Client: My target is pyridoxamine 5'-phosphate oxidase from Mycobacteriales, possibly just one domain of it: MPELTSAQADEFLRGLHVGVLAIERKSNPPLAVPIWYDVDDAGNVVIGMGVDSLKGKLLRRAGRATFTVQREEPPYEYVSVEGSVTFGDPDRSVTERMAKRYLGDESGTAFMAGWSADGAMLVTLATEKVRSFVFTE

The starting nanobody is: QVQLQESGGGLVQAGGSLRLSCAASGISVVPNVMAWYRQTPGKQRERIAIITSENETNYVDSVKGRFTISRDDAKNTMYLQMNSLIPEDTAVYYCNLNDEDSPPPMQFWGRGTQVTVSS

A model of the two together, with the target as the first chain:
Amino acid sequence: MPELTSAQADEFLRGLHVGVLAIERKSNPPLAVPIWYDVDDAGNVVIGMGVDSLKGKLLRRAGRATFTVQREEPPYEYVSVEGSVTFGDPDRSVTERMAKRYLGDESGTAFMAGWSADGAMLVTLATEKVRSFVFTE
Amino acid sequence: QVQLQESGGGLVQAGGSLRLSCAASGISVVPNVMAWYRQTPGKQRERIAIITSENETNYVDSVKGRFTISRDDAKNTMYLQMNSLIPEDTAVYYCNLNDEDSPPPMQFWGRGTQVTVSS
Repeated sequence: MPELTSAQADEFLRGLHVGVLAIERKSNPPLAVPIWYDVDDAGNVVIGMGVDSLKGKLLRRAGRATFTVQREEPPYEYVSVEGSVTFGDPDRSVTERMAKRYLGDESGTAFMAGWSADGAMLVTLATEKVRSFVFTE
Repeated sequence: QVQLQESGGGLVQAGGSLRLSCAASGISVVPNVMAWYRQTPGKQRERIAIITSENETNYVDSVKGRFTISRDDAKNTMYLQMNSLIPEDTAVYYCNLNDEDSPPPMQFWGRGTQVTVSS
């Protein structure tokens, strides 16, 4: 099964998907949750979450994660990213862009009416290792 | 529709106690991070107490030892027990819920309940 080229993997990652964030734990199976994301200009994965969330706690302890996106219809593809994480301040414009991307302009604006920067953070996952797969008949 | 409804506010003399409640509907409190905020006129809302999905609690220094956040999962309700109240605690108190189960983290706010502490 052929892999995507680096350019193809980046393009796929920038497509509209609900990705899965996987975070290791010491004594339990990994936490794996669906999540909205964006990709910055450098190709890193950007995710908003609560500072005090379970995801946030586990990411701060682990310092790294896996993130996977897939095509749910033929031709089946996936891109999986592994890398270190860094933590930054919440950004209203980034959050609004994500909301509009997933919900559309009207519903994204409604989402932002309830959004608060308080207790929020942005997580950046570096694309240090990329795996991909494309199923071709 | 998600709604958070605060109750239990009112007028109380300094040294007194109040218990605030935040009843949630349309969303479960169990997997979520919840908090109490307060706001005085002309100031930004301040997060004063938080309870995580693992029942870990944190407080700002100004309320530590006097306020206790808790929740009753069976009643889908969060509480703030406020003891040894002082006039500086006078504010509108807001319930906040962070929904971490949805792919985007979403926040919900109550309408607020007034607490007035007289000297």

Where do they meet?

Consultant: At a patch of strands, loops and helices. Numbering sequentially along each chain, the nanobody's CDR3 lies against the target's Pro34 to Trp36, Ser53, Lys55 and Phe111. Its CDR2 reaches the target's Asp52 and Lys57, and its framework meets Asp52 and Asp118. Every structure and binding outcome we discuss is calculated, not measured. Each design is compared with the reference, the best so far, which is initially your starting sequence.

Client: What happens with Glu54 to Asn, in CDR2?

Consultant: That design is a poorer predicted binder. Glu54 only grazes the target's Leu54 and Lys57, and with Asn the complex cannot be modelled reliably. Such light contacts don't explain the result.

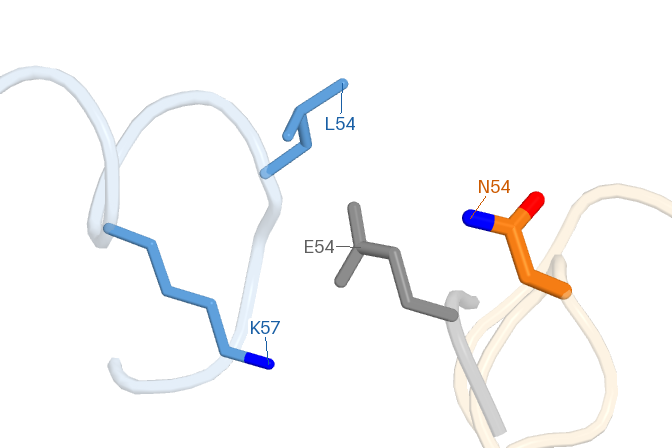
Glu54 to Asn near the target's Leu54 and Lys57, with the old side chain gray, the new one orange and target residues blue. Throughout, dashed lines are the polar contacts of just the one model drawn; the text counts only contacts that most of the models share.

Client: And Glu100 to Tyr, in CDR3?

Consultant: It is computed to be unfavorable. Glu100 rests against the target's Ser53 and holds its Lys55 through both a salt bridge and a backbone hydrogen bond. Tyr leaves the binding arrangement uncertain, perhaps because a bulky, neutral ring cannot replace that charge pairing.

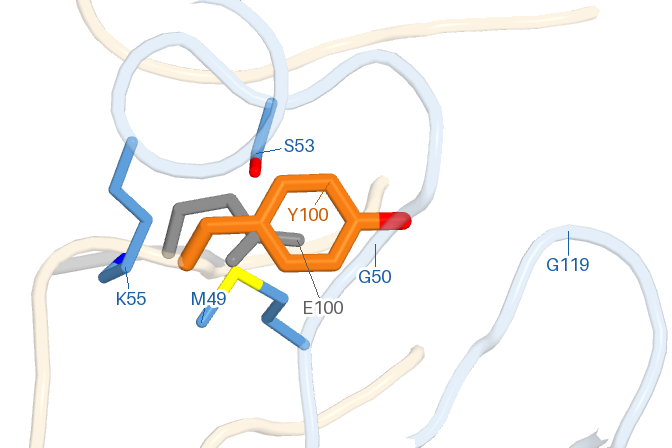
Glu100 to Tyr, with the target's Met49, Gly50, Ser53, Lys55 and Gly119.

Client: What about Pro103 to Trp, in the same loop?

Consultant: This gives a poorer predicted binder. Pro103 nestles against the target's Val18, Pro34, Ile35 and Trp36, with a backbone-to-backbone hydrogen bond to Trp36. No dependable model emerges with Trp, which may be too large for the space.

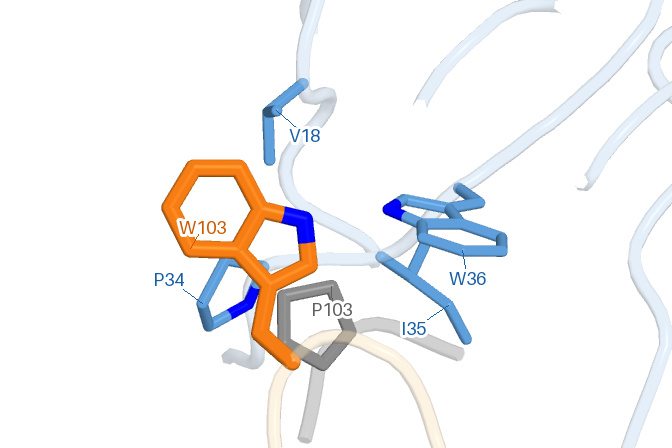
Pro103 to Trp beside the target's Val18, Pro34, Ile35 and Trp36.

Client: How does Glu100 to Ser fare?

Consultant: The mutation is computed to be unfavorable, and the nanobody's placement is again uncertain. Ser is small and polar but cannot form a salt bridge with the target's Lys55. Since large and small neutral residues both fall short, I infer that Glu's charge or reach matters.

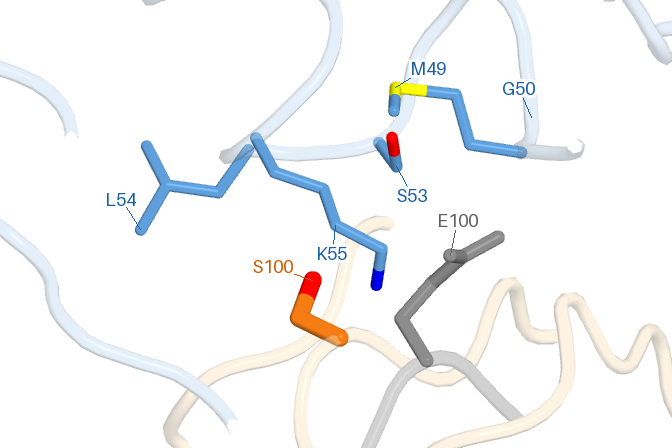
Glu100 to Ser, with the target's Met49, Gly50, Ser53, Leu54 and Lys55.

Client: Suppose we change Pro103 to Lys?

Consultant: You get a poorer predicted binder, with no trustworthy model of its contacts. Lys would bring a long, charged chain to the nonpolar patch around the target's Ile35 and Trp36, probably a costly place to shed water.

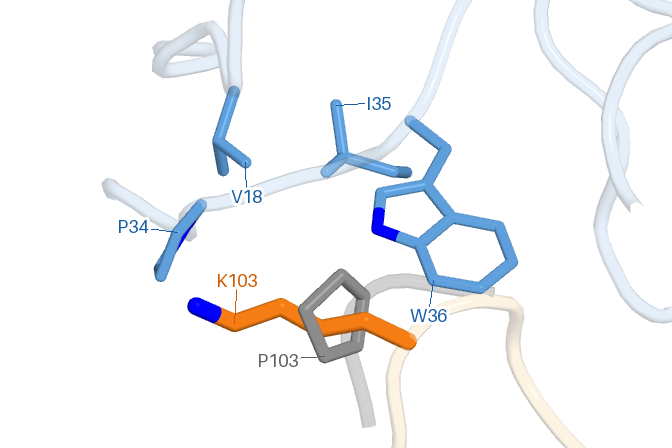
Pro103 to Lys among the target's Val18, Pro34, Ile35 and Trp36.

Client: And Pro103 to Asp?

Consultant: That is also computed to be unfavorable, with the docking unresolved. Asp is short, so bulk is an unlikely cause. The nonpolar surface that holds Pro seems to suit neither charge. The starting design remains the reference.

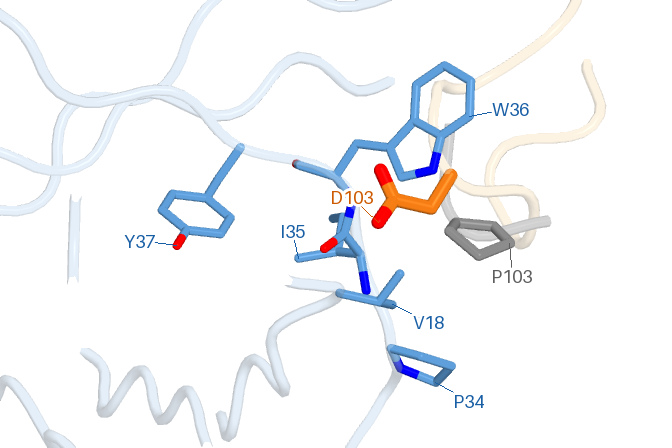
Pro103 to Asp, laid onto the earlier design's pose, with the target's Val18, Pro34, Ile35, Trp36 and Tyr37.

Client: What does Pro105 to Phe do, in CDR3?

Consultant: It makes a better predicted binder. Pro105 just brushes the target's Gly48, Met49 and Phe111, whereas Phe settles against Met49, Gly50 and Ala120. Glycine and alanine leave room for a flat ring, so Phe probably covers surface that Pro leaves unused. This design becomes the reference.

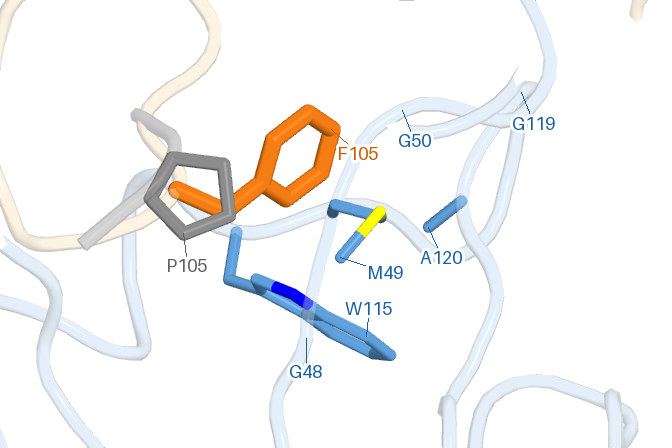
Pro105 to Phe, with the target's Gly48, Met49, Gly50, Trp115, Gly119 and Ala120.

Client: With Phe105 in place, what about Asn98 to Glu, also in CDR3?

Consultant: It is computed to be strongly favorable. Asn98 skims the target's Gly119, and Glu skims both Gly50 and Gly119. Elsewhere, the nanobody's Val33 loses contact with the target's Asp52, Glu100 loses its salt bridge to Lys55, and Pro103 leaves Val18. These contacts don't account for so large a gain, though they suggest the interface shifts. The reference now carries Phe105 and Glu98.

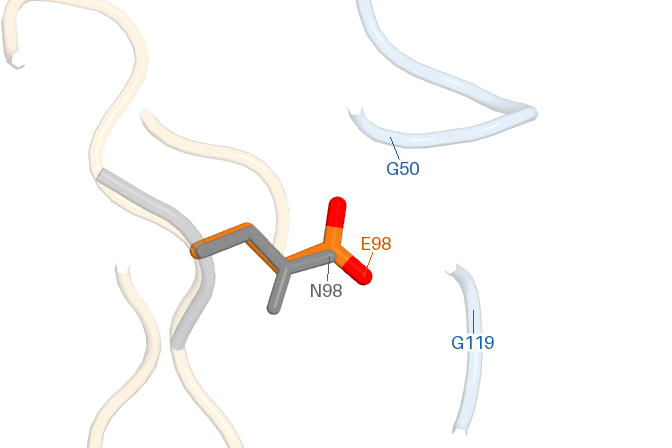
Asn98 to Glu near the target's Gly50 and Gly119.

Client: How about Pro104 to Ala, in CDR3?

Consultant: Predicted binding is about the same. Ala lies against the target's Trp36 and Phe111 just as Pro does, so the proline ring seems dispensable. The nanobody's Phe105 gains contact with the target's Gly119, while Pro103 loses Pro34 and framework Arg45 loses a hydrogen bond to Ser116. The reference keeps Pro104.

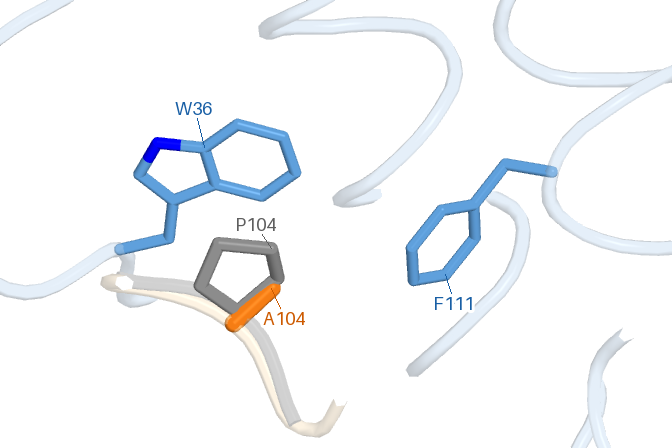
Pro104 to Ala against the target's Trp36 and Phe111.

Client: What of the nanobody's Ser53 to Asp, in CDR2?

Consultant: That design is a much poorer predicted binder. Ser lightly touches the target's Leu54, and Asp approaches Lys57 without forming a salt bridge. The nanobody's Val33 and Glu100 gain contacts, but its framework loosens: Arg45 loses its bonds to the target's Ser116 and Asp118, and Trp109 comes away from Asp118. The added charge may pull the nanobody into a less suitable position, so Ser stays.

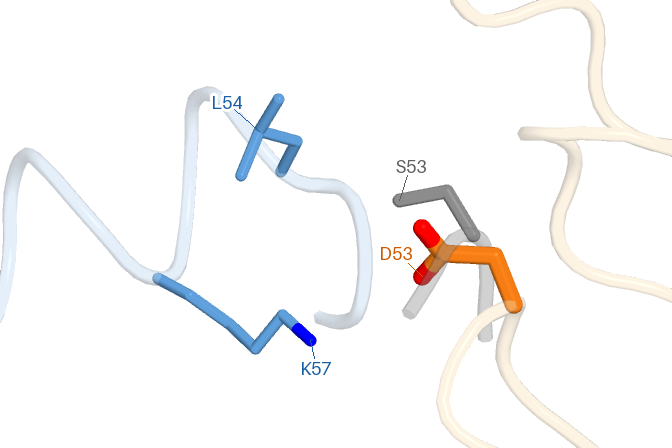
Ser53 to Asp near the target's Leu54 and Lys57.

Client: And Pro103 to Val?

Consultant: It is computed to be roughly neutral. Val keeps the contacts with the target's Pro34, Ile35 and Trp36, though the backbone hydrogen bond to Trp36 goes. Set beside Trp, Lys and Asp, this suggests that a compact, nonpolar side chain is what counts. The reference retains Pro.

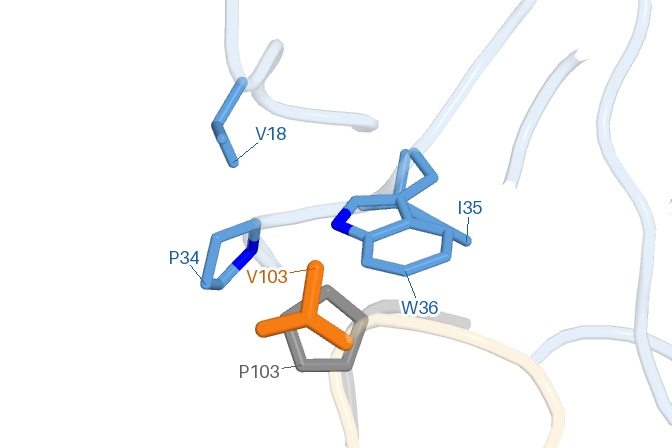
Pro103 to Val, with the target's Val18, Pro34, Ile35 and Trp36.

Client: What if we take Glu98 to Asp?

Consultant: The mutation is computed to be strongly unfavorable. Asp sits at the fringe of the target's Gly50 and Gly119, as Glu does. The three contacts lost when Glu98 came in all return, and the nanobody's Arg45 loses its hydrogen bond to the target's Ser116. Negative charge alone seems insufficient: Asn and Asp are both one carbon shorter than Glu, so reach may matter, though the direct contacts don't show why. Glu98 stays.

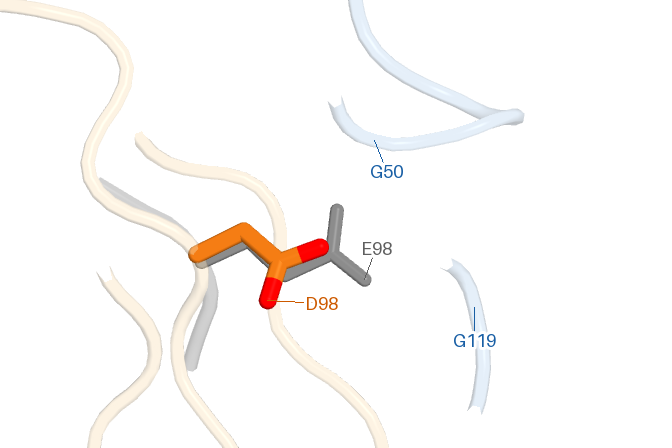
Glu98 to Asp beside the target's Gly50 and Gly119.

Client: How does Pro104 to Thr compare?

Consultant: It is neither a better nor a poorer predicted binder. Thr still meets the target's Trp36 and Phe111 despite its hydroxyl. The nanobody's Glu100 gains contacts with the target's Leu54 and Lys55, including the salt bridge, while Pro103 loses Pro34. With no net gain, the reference stands.

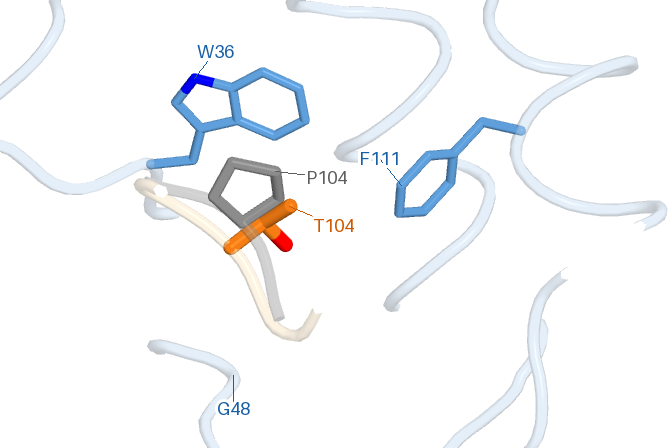
Pro104 to Thr, with the target's Trp36, Gly48 and Phe111.

Client: And Pro104 to Leu?

Consultant: The computed effect is about neutral. Leu keeps the target's Trp36 and Phe111 and extends to its Met98 and Ala99. As with Ala, the nanobody's Phe105 gains Gly119 and Pro103 loses Pro34. There appears to be room here, but filling it brings no clear reward, so Pro stays.

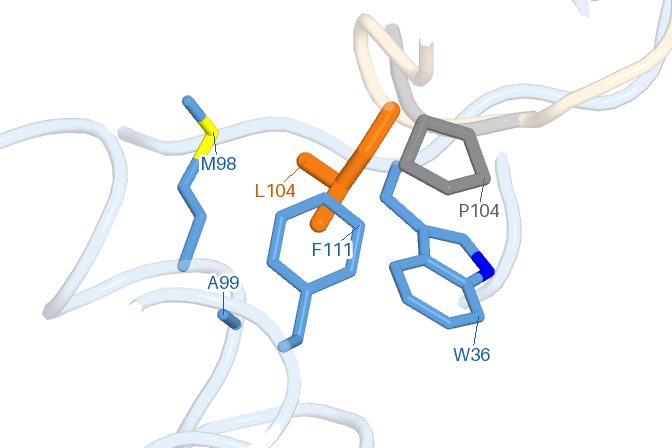
Pro104 to Leu, with the target's Trp36, Met98, Ala99 and Phe111.

Client: What about Glu56 to Asp, in CDR2?

Consultant: Predicted binding hardly changes. Both acids form a salt bridge with the target's Lys57, whose flexible side chain can probably accommodate either length. The reference keeps Glu56.

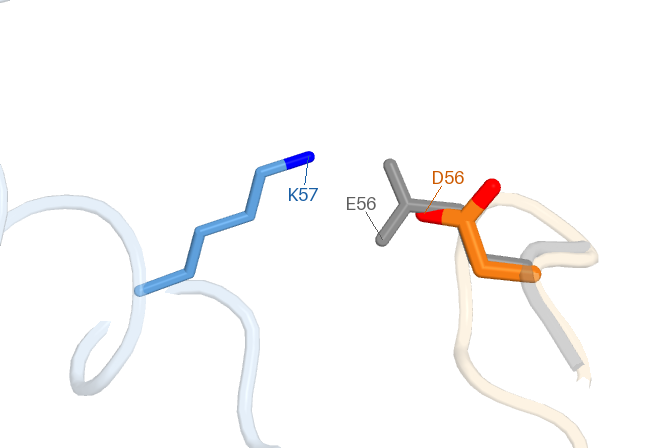
Glu56 to Asp beside the target's Lys57.

Client: What comes of Pro104 to Val?

Consultant: It is computed to make little difference, and the reference is unchanged. Val preserves the contacts with the target's Trp36 and Phe111, and the neighboring residues shift as they do with Leu. Those aromatic rings seem content with a range of small or medium uncharged partners.

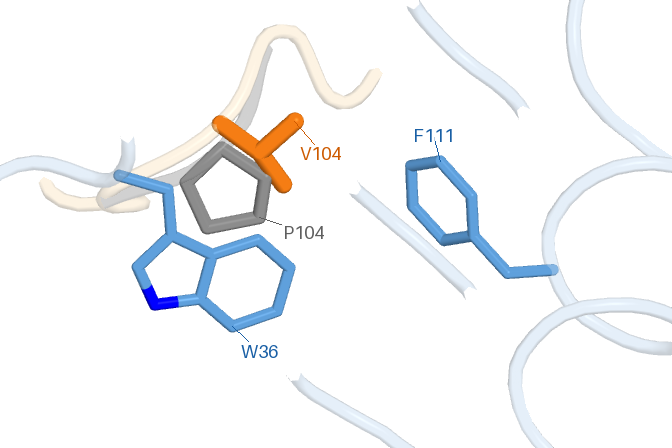
Pro104 to Val against the target's Trp36 and Phe111.

Client: And Glu54 to Trp?

Consultant: This is a comparable predicted binder, so Glu stays. In the current reference, Glu54 forms a salt bridge with the target's Lys57. Trp instead lies across the target's Ser53, Leu54 and Lys57, and the nanobody's Glu56 loses its own bridge to Lys57. The ring's broad contact may offset the lost charge pairs, which Asn, tried in the starting design, would be too small to do.

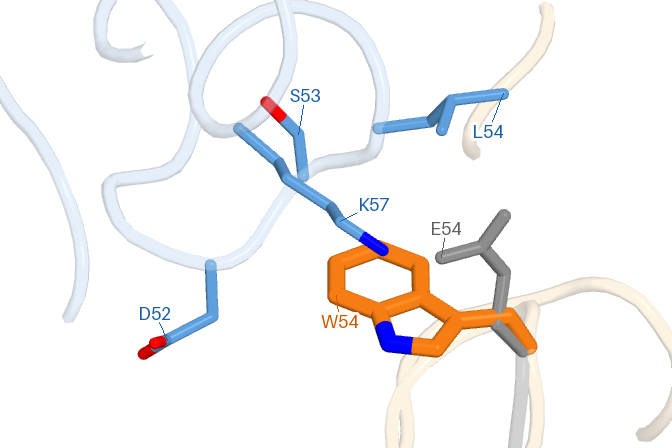
Glu54 to Trp, with the target's Asp52, Ser53, Leu54 and Lys57.

Client: Which design is best overall?

Consultant: The one combining Pro105 to Phe with Asn98 to Glu. It is a far better predicted binder than the start, and its interface is modelled with confidence: QVQLQESGGGLVQAGGSLRLSCAASGISVVPNVMAWYRQTPGKQRERIAIITSENETNYVDSVKGRFTISRDDAKNTMYLQMNSLIPEDTAVYYCNLEDEDSPPFMQFWGRGTQVTVSS

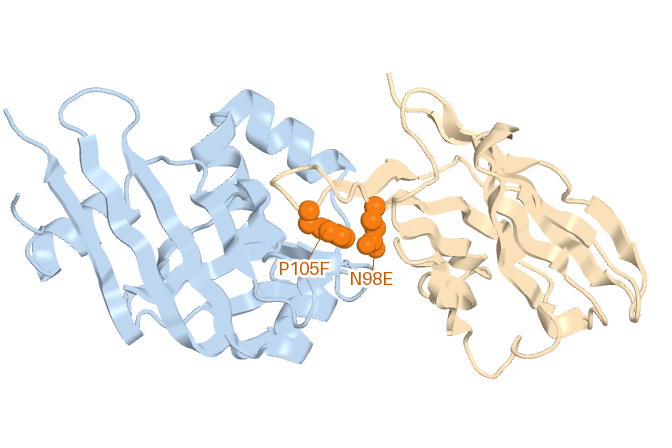
The whole final complex, with the target pale blue, the nanobody pale orange and the side chains that differ from the start as orange spheres.

Client: So what does this target want from a binder?

Consultant: The predictions favor a CDR3 with Phe105 over the target's Met49, Gly50 and Ala120, and a compact, nonpolar Pro or Val at 103 against Pro34, Ile35 and Trp36. They favor Glu at 98, for reasons the contacts leave open, and Glu at 100 beside Lys55, although that salt bridge comes and goes. Position 104 accepts Pro, Ala, Thr, Val or Leu. In CDR2, either acid serves at 56, and Glu or Trp at 54, facing the target's Lys57.

The best model also pairs the nanobody's Arg47 with the target's Asp52, sets Met106 against Phe111, and gathers Tyr37, Arg45, Gln107 and Trp109 around Asp118, though no mutation tests those positions. On the nanobody, the predictions argue against Trp or a charge at 103, Tyr or Ser at 100, Asn at 54, and above all Asp at 53 or 98.